Engineer: The target is the FimD/PapC C-terminal domain-containing protein from Providencia.

Target sequence: MPTKGAIVLANFQAKRGARVLLKLEHANKPIAFGTQVSVIENEKHVTGGIVANGGEVYLSGVPEKSVIIVKWGNNHNQQCKVPLLLSLKNEKIQIIERTCE

Starting minibinder: QSLEEIIEALIEALKNGKLTEKIFKKYAKKLSKHGGEASKYFKELYDKLDFDDKIELLFGLFNYLTLIRAGYSPSEALKNLKNFIKKIASQ

Backbone model:
């Protein structure tokens, strides 16, 4: 059985990253309800979410530097990206508004 | 009170910086009485998770409900939730 200390260490490593409420717009409109969002760090998918009402998506485990990718289709013009730089010192949810281009 | 209303209340408390262990426990009791597969996973895992992992589970449940409301099939939404839970358990 894994020890309590080993489980706690793994949880600390997995909990690195910010909790973010990201409010997303594209072409002056909120990103559509149900749109998938991916968080990419160094070309790797690290976390993601689904857009709710008002272009809002709740993300956890967001690294200090990432690119947010939003896709609503397979065509080149059916996606947009958001470079994101944020502080990991804040333990509270960070509310961030961005235009996705 | 519907499952959606319970999850949205917890999200609102989190957004306002007011989600405490006491508030979470109050709504967790309501969730444990609710039917459905998503509620079953919450009930089985809640007491095993620390507070931060409970927040992670809340995000997973919210994404699950968002997928259902967006018109994804229940099986697709549950698959997403199960993958999210595996990620929490493996961390």
């Amino acid at each position: 059985m894994p020890t309590k200390g080993a489980i706690v260490l793994a949880n600390f490593q997995a909990k690195r990253g910010a909790r973010v409420l990201l409010k997303l717009e594209h072409a002056n409109k909120p990103i559509a309800f149900g749109t998938q969002v991916s968080v990419i760090e160094n070309e790797k998918h690290v976390t993601g979410g689904i857009v709710a009402n008002g272009g809002e998506v709740y993300l956890s485990g967001v690294p200090e530097k990432s690119v947010i990718i939003v896709k609503w289709g397979n065509n080149h013009n059916q996606q947009c990206k958001v470079p994101l730089l944020l502080s990991l010192k804040n333990e509270k949810i960070q509310i961030i508004e961005r235009t996705c281009e | 009170q519907s499952l959606e209303e319970i999850i949205e209340a917890l999200i609102e408390a989190l957004k306002n910086g007011k989600l405490t262990e006491k508030i979470f426990k109050k709504y967790a009791k309501k969730l444990s009485k609710h039917g459905g597969e998503a509620s079953k996973y919450f009930k089985e895992l809640y007491d095993k998770l620390d507070f931060d992992d409970k927040i992670e589970l809340l995000f997973g449940l919210f994404n699950y409900l968002t997928l259902i409301r967006a018109g994804y099939s229940p099986s697709e939404a549950l698959k997403n939730l199960k993958n999210f839970i595996k990620k929490i358990a493996s961390q």

Analyst: All structures and outcomes here come from computation, not from experimental measurement.

Engineer: The first trial makes I55F and Y72L in the binder. What happens?

Analyst: Predicted affinity falls. In the starting design, I55 on binder helix 4 rests against target R19, while the binder's loop residue Y72 only grazes target G34 and Q36. The variant cannot be placed reliably on the target, so its contacts offer no explanation. The starting design remains the running best.

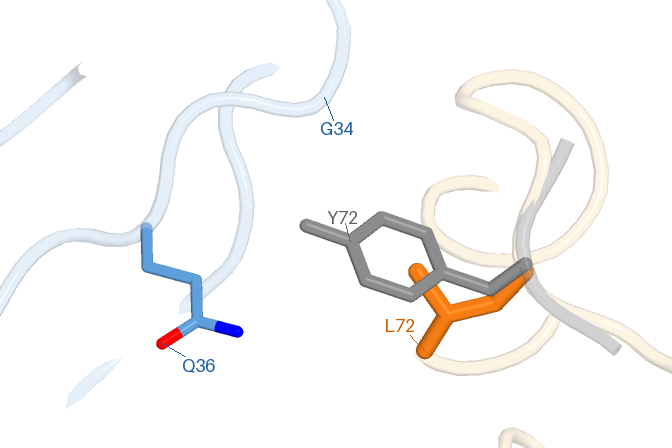
Y72L near target G34 and Q36, with the variant overlaid on the earlier pose, the old side chain gray, the new one orange and target residues blue. Throughout, dashed lines are the polar contacts of just the one model drawn; some don't hold up in repeat predictions, and the text doesn't count them.

Engineer: What about R69L and A70L, further along helix 4?

Analyst: That pair is predicted to be damaging and is dropped. Both original residues lie against target F33. Leucine might seem a natural partner for an aromatic ring, but the variant has no dependable modelled position, so the cause is unclear.

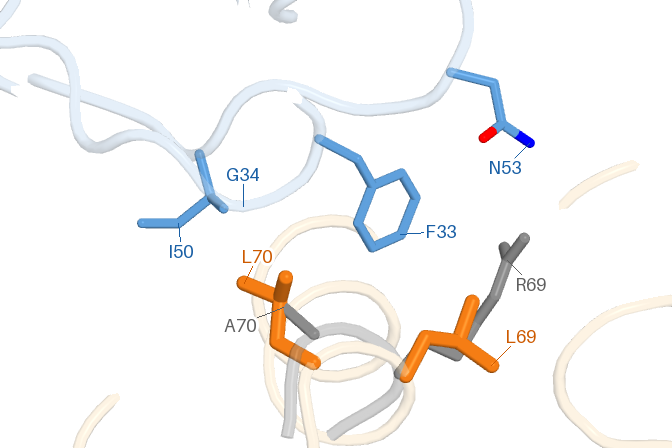
R69L and A70L overlaid on the earlier pose, beside target F33, G34, I50 and N53.

Engineer: And E56D alone, in the same binder helix?

Analyst: Predicted affinity rises sharply. The glutamate forms a hydrogen bond with target S60, whereas the aspartate makes a salt bridge with target R19. The charge is the same and the side chain is one carbon shorter, which probably sets the carboxylate at a better distance from the arginine. E56D is carried forward into the running best.

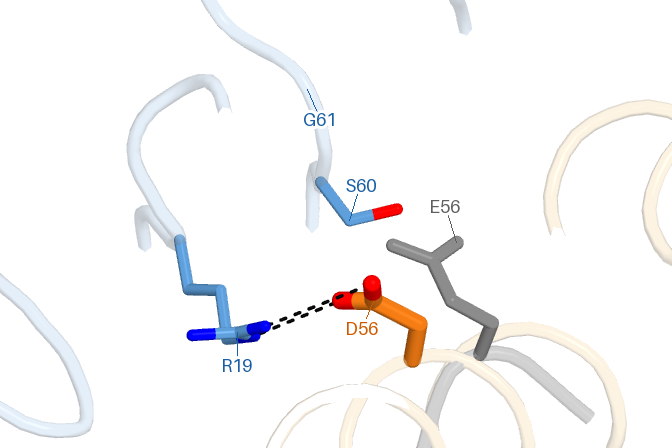
Binder mutation E56D with target R19, S60 and G61.

Engineer: Next come F51D and D52L, at the start of helix 4.

Analyst: This is expected to be a much weaker binder, and neither mutation stays. Binder F51 leans on target K92, but D51 finds no lasting partner. Binder L52 keeps the backbone hydrogen bond to target R19 and touches target E91, yet gives up the aspartate's salt bridge and packing with R19. Binder F59 and Y72 also lose contacts, and new ones from helix 5 apparently do not compensate.

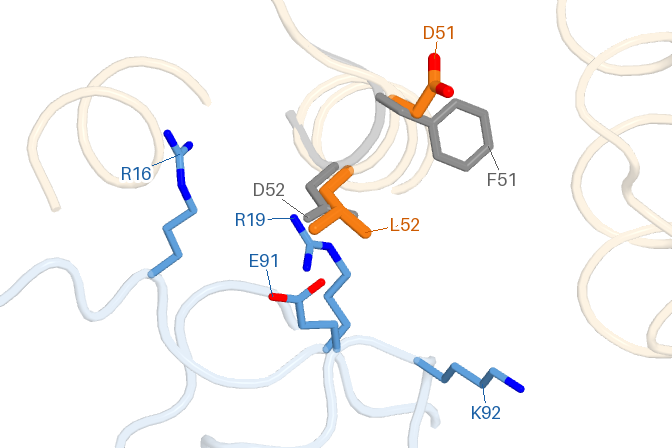
F51D and D52L among target R16, R19, E91 and K92.

Engineer: How does F59M fare by itself?

Analyst: It lowers predicted affinity, so F59 stays. From the middle of helix 4, the ring touches target R19, Y58, L59, S60 and I93. Methionine loses S60 and I93, the binder shifts, and binder I55 and N63 come away from target R19 and I50, respectively. A flexible chain may fill this site less fully than a broad ring.

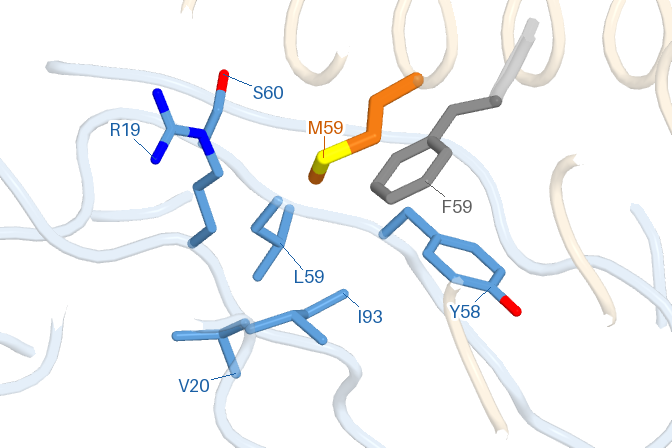
F59M surrounded by target R19, V20, Y58, L59, S60 and I93.

Engineer: What do D52Y and D53G do together?

Analyst: They are predicted to be advantageous, and both enter the running best. Binder Y52 gives up the salt bridge to target R19 but keeps the backbone hydrogen bond and packing, and it also lies against target E91 and K92. Binder G53 loses a salt bridge to target R16 and hardly reaches the surface. Elsewhere, binder D56 settles against R19, and binder N63 gains a hydrogen bond to the backbone of target I50. Broader packing may outweigh the lost charge pairs, though neither mutation can be credited alone.

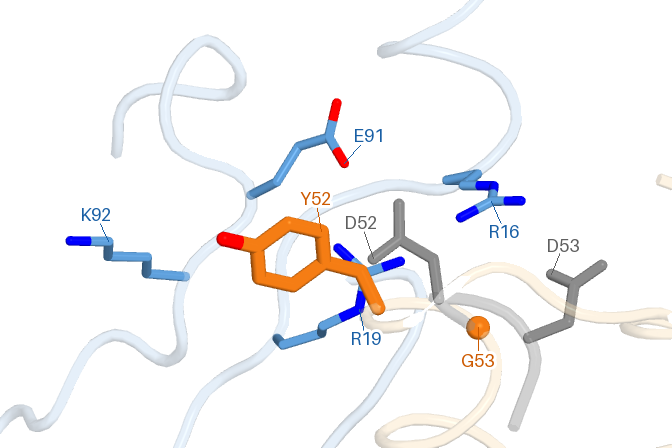
D52Y and D53G with target R16, R19, E91 and K92.

Engineer: The next trial puts I55A and F62I into helix 4.

Analyst: The result is expected to be a weaker binder and is set aside. Binder position 55 trades target R19 for I93. Binder F62 spans target A52 and Y58, while isoleucine reaches only Y58. The binder also moves, which suggests that the smaller side chains no longer support the same fit.

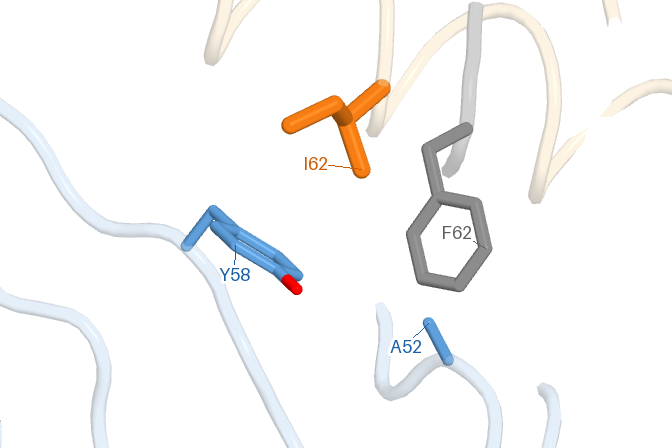
F62I beside target A52 and Y58.

Engineer: Suppose two aromatics become glutamine, with Y52Q and F59Q?

Analyst: Predicted affinity falls steeply, and the running best keeps both rings. Between them they cover target R19, Y58, L59, E91, K92 and I93. No trustworthy complex emerges for the variant, so lost nonpolar packing is a plausible reason but only an inference.

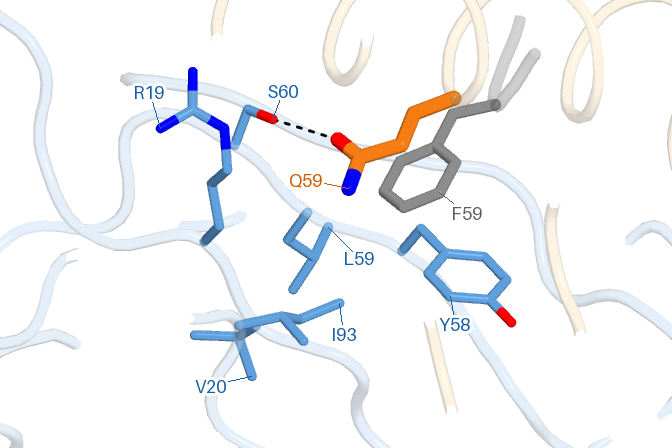
F59Q with target R19, V20, Y58, L59, S60 and I93.

Engineer: What about K15E on binder helix 1, combined with F62M?

Analyst: That is predicted to be severely damaging, so it is discarded. Binder K15 lies along target L21 and Y58 and forms a salt bridge with target E56. Glutamate holds no stable contact there, perhaps because that acid now repels it. Binder M62 keeps target Y58 but loses A52, as isoleucine does, and the binder changes position. Either mutation could contribute.

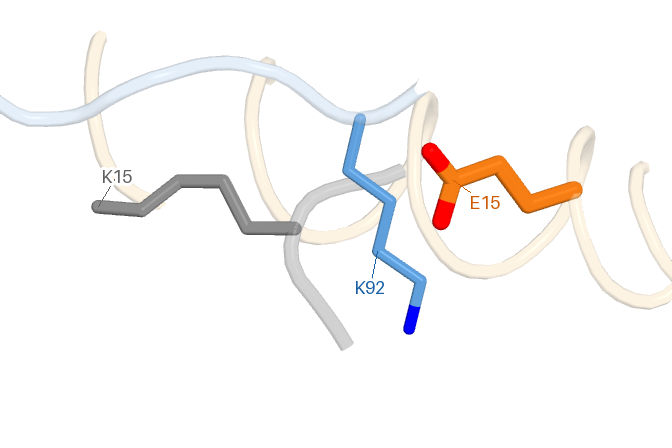
Binder mutation K15E with target K92, the old binder overlaid on the new pose.

Engineer: How do D56N and A70L turn out?

Analyst: They give a large fall in predicted affinity and are not kept. Binder N56 makes hydrogen bonds to target R19 and S60, but a neutral amide cannot replace the salt bridge. Binder L70 touches target G34 as well as F33. The binder shifts, and its Y52 and N63 lose their backbone hydrogen bonds with target R19 and I50. The missing charge, the extra bulk or both may be responsible.

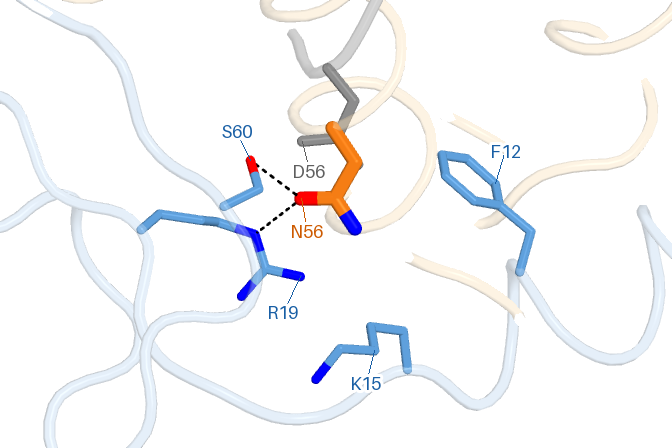
D56N near target F12, K15, R19 and S60.

Engineer: And Y52N with T66I?

Analyst: A much weaker binder is expected, leaving the running best as it is. Binder N52 holds on to target R19 but no longer reaches E91 or K92. Further along helix 4, I66 adds target V51 to the threonine's contacts with F33, I50 and A52. Meanwhile the binder moves, its I55 and D56 stop packing against R19, and its F59 leaves target I93. A local gain can come with losses along the rest of a helix.

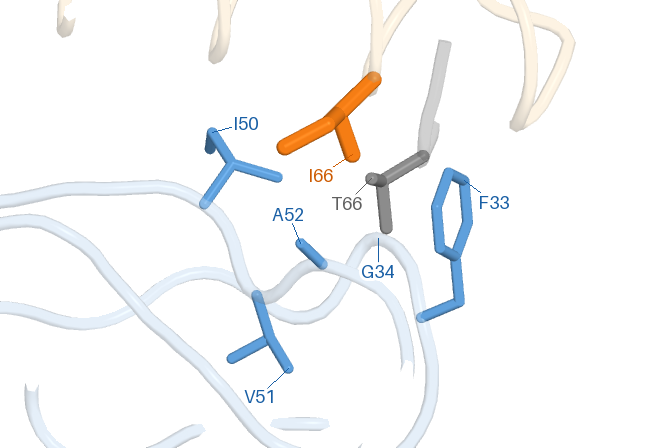
T66I against target F33, G34, I50, V51 and A52.

Engineer: Next is D50L, in the loop before helix 4, together with L67N.

Analyst: Predicted affinity drops a long way, and both mutations are left behind. Binder D50 forms a salt bridge with target R16, though it also sits near the like charge of target E91. Binder L67 makes a hydrophobic contact with target I50. The mutations remove the chemistry suited to R16 and I50, but the variant's placement is too uncertain to show which matters.

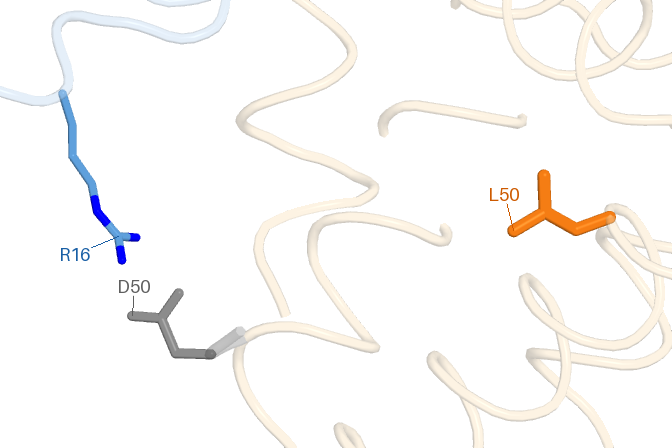
D50L near target R16, with the variant overlaid on the earlier pose.

Engineer: What if F59M is paired with Y72K?

Analyst: The pair is predicted to be tolerated, with about the same affinity, so the running best does not change. Binder M59 keeps target R19, Y58 and L59 and exchanges I93 for S60. Binder Y72 now has a hydrogen bond to target Q36 and rests on Q36 and I50, whereas lysine has no steady partner. Since F59M alone is predicted to be damaging in the earlier design, either Y72K or the changed background may offset it. The contacts do not say how.

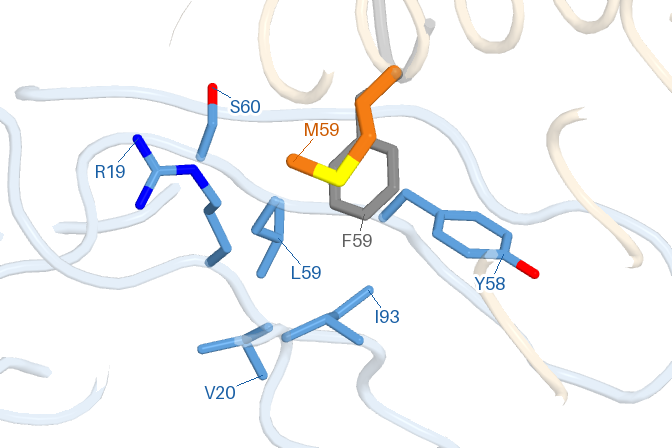
F59M amid target R19, V20, Y58, L59, S60 and I93.

Engineer: Then D56N with Y72F?

Analyst: This combination is predicted to be highly damaging and is rejected. It removes the charge that pairs with target R19 and the hydroxyl available to target Q36, and no reliable binding arrangement is found. Both variants containing D56N fare very poorly, which points toward the charge, although neither isolates it.

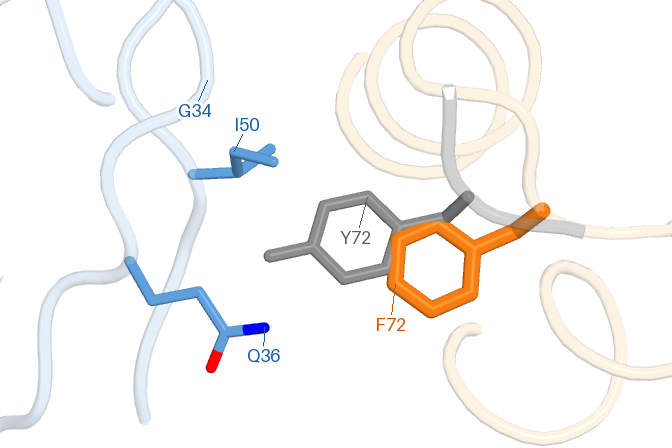
Y72F overlaid on the earlier pose, near target G34, Q36 and I50.

Engineer: What does F59H do on its own?

Analyst: Predicted affinity falls sharply, so phenylalanine remains. Histidine keeps target Y58 and adds a hydrogen bond to target S60, but loses the packing against R19, L59 and I93. Binder N63 also loses its bond to the backbone of target Y58. A smaller, polar ring seems a poor match for this largely nonpolar site.

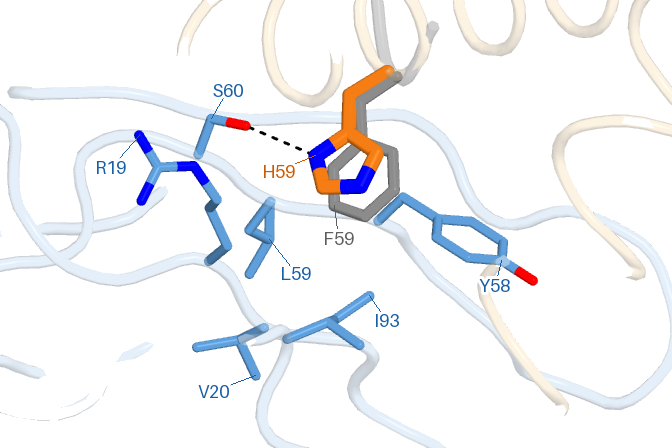
F59H with target R19, V20, Y58, L59, S60 and I93.

Engineer: How about Y52R, plus K87R on helix 5?

Analyst: That is expected to be a far weaker binder and is not carried forward. Binder R52 gains a salt bridge with target E91, but brings a positive charge close to target R19 and loses K92. Binder K87 donates a hydrogen bond to the backbone of target V46, while arginine only brushes that strand. The binder shifts too. Repulsion and the lost contacts may together outweigh the new salt bridge.

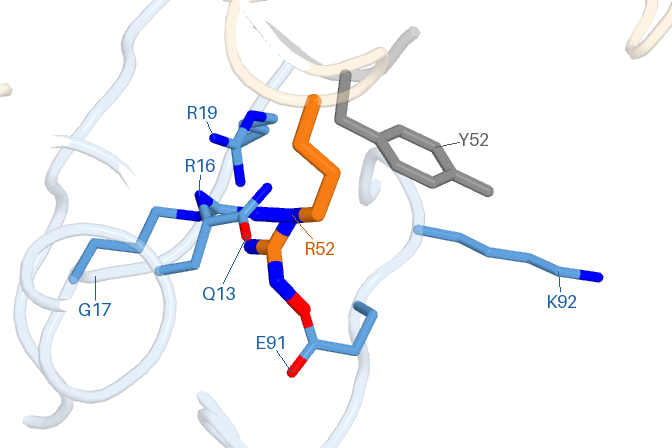
Y52R among target Q13, R16, G17, R19, E91 and K92.

Engineer: What happens with L67M and Y72K?

Analyst: Predicted affinity rises, and this becomes the running best. Binder M67 lies against target I50, just as leucine does. Binder K72 gives up the tyrosine's contacts with target Q36 and I50, and binder D56 loses its hydrogen bond to target S60. These contacts do not explain the gain, and neither mutation is tested alone.

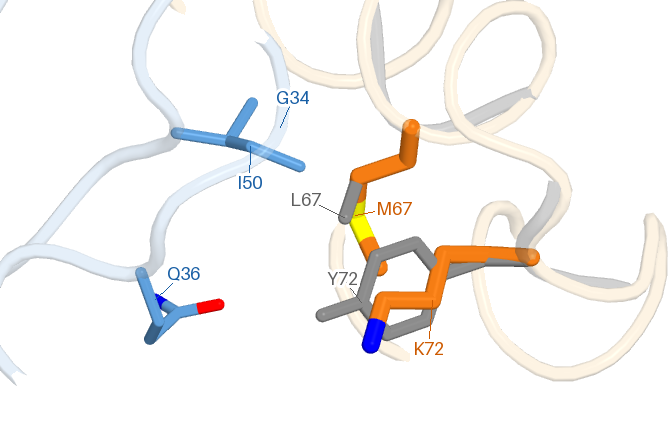
L67M and Y72K beside target G34, Q36 and I50.

Engineer: Which design is best overall?

Analyst: The one carrying D52Y, D53G, E56D, L67M and Y72K. It is expected to be a much stronger binder than the starting design, and its interface is modelled with confidence.

Its sequence: QSLEEIIEALIEALKNGKLTEKIFKKYAKKLSKHGGEASKYFKELYDKLDFYGKIDLLFGLFNYLTMIRAGKSPSEALKNLKNFIKKIASQ

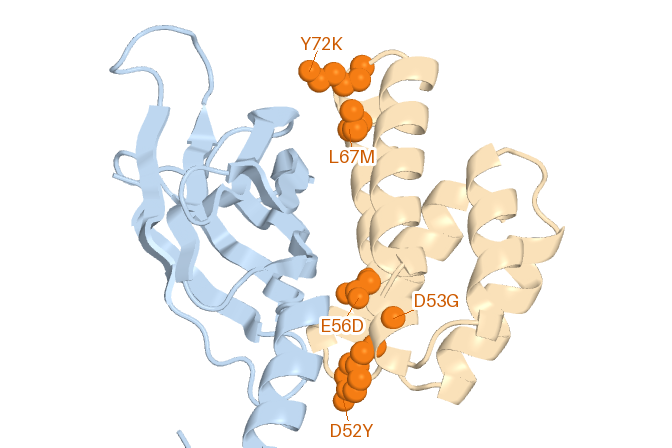
The whole final complex, with the target pale blue, the binder pale orange and side chains that differ from the start as orange spheres.

Engineer: So what does this target want from a binder?

Analyst: The predictions favor a helix laid across the target's strands, with several side chains gathered around target R19. On the binder, that means aspartate at 56 for the salt bridge, tyrosine at 52 reaching target E91 and K92, and isoleucine at 55. Phenylalanine is favored at 59, with methionine tolerated in one combination. Further along, binder F62 covers target A52 and Y58, N63 bonds to the target backbone, and T66, M67, R69 and a small A70 meet the patch around target F33 and I50. At the edges, binder K15 and D50 pair with target E56 and R16. Binder positions 53 and 72 appear not to need firm contacts.

The predictions argue most directly against a polar residue at binder position 59. From paired mutations, and so less certainly, they also disfavor neutralizing 56, reversing the charge at 15, placing a positive or small amide side chain at 52, removing the ring at 62 and enlarging 70.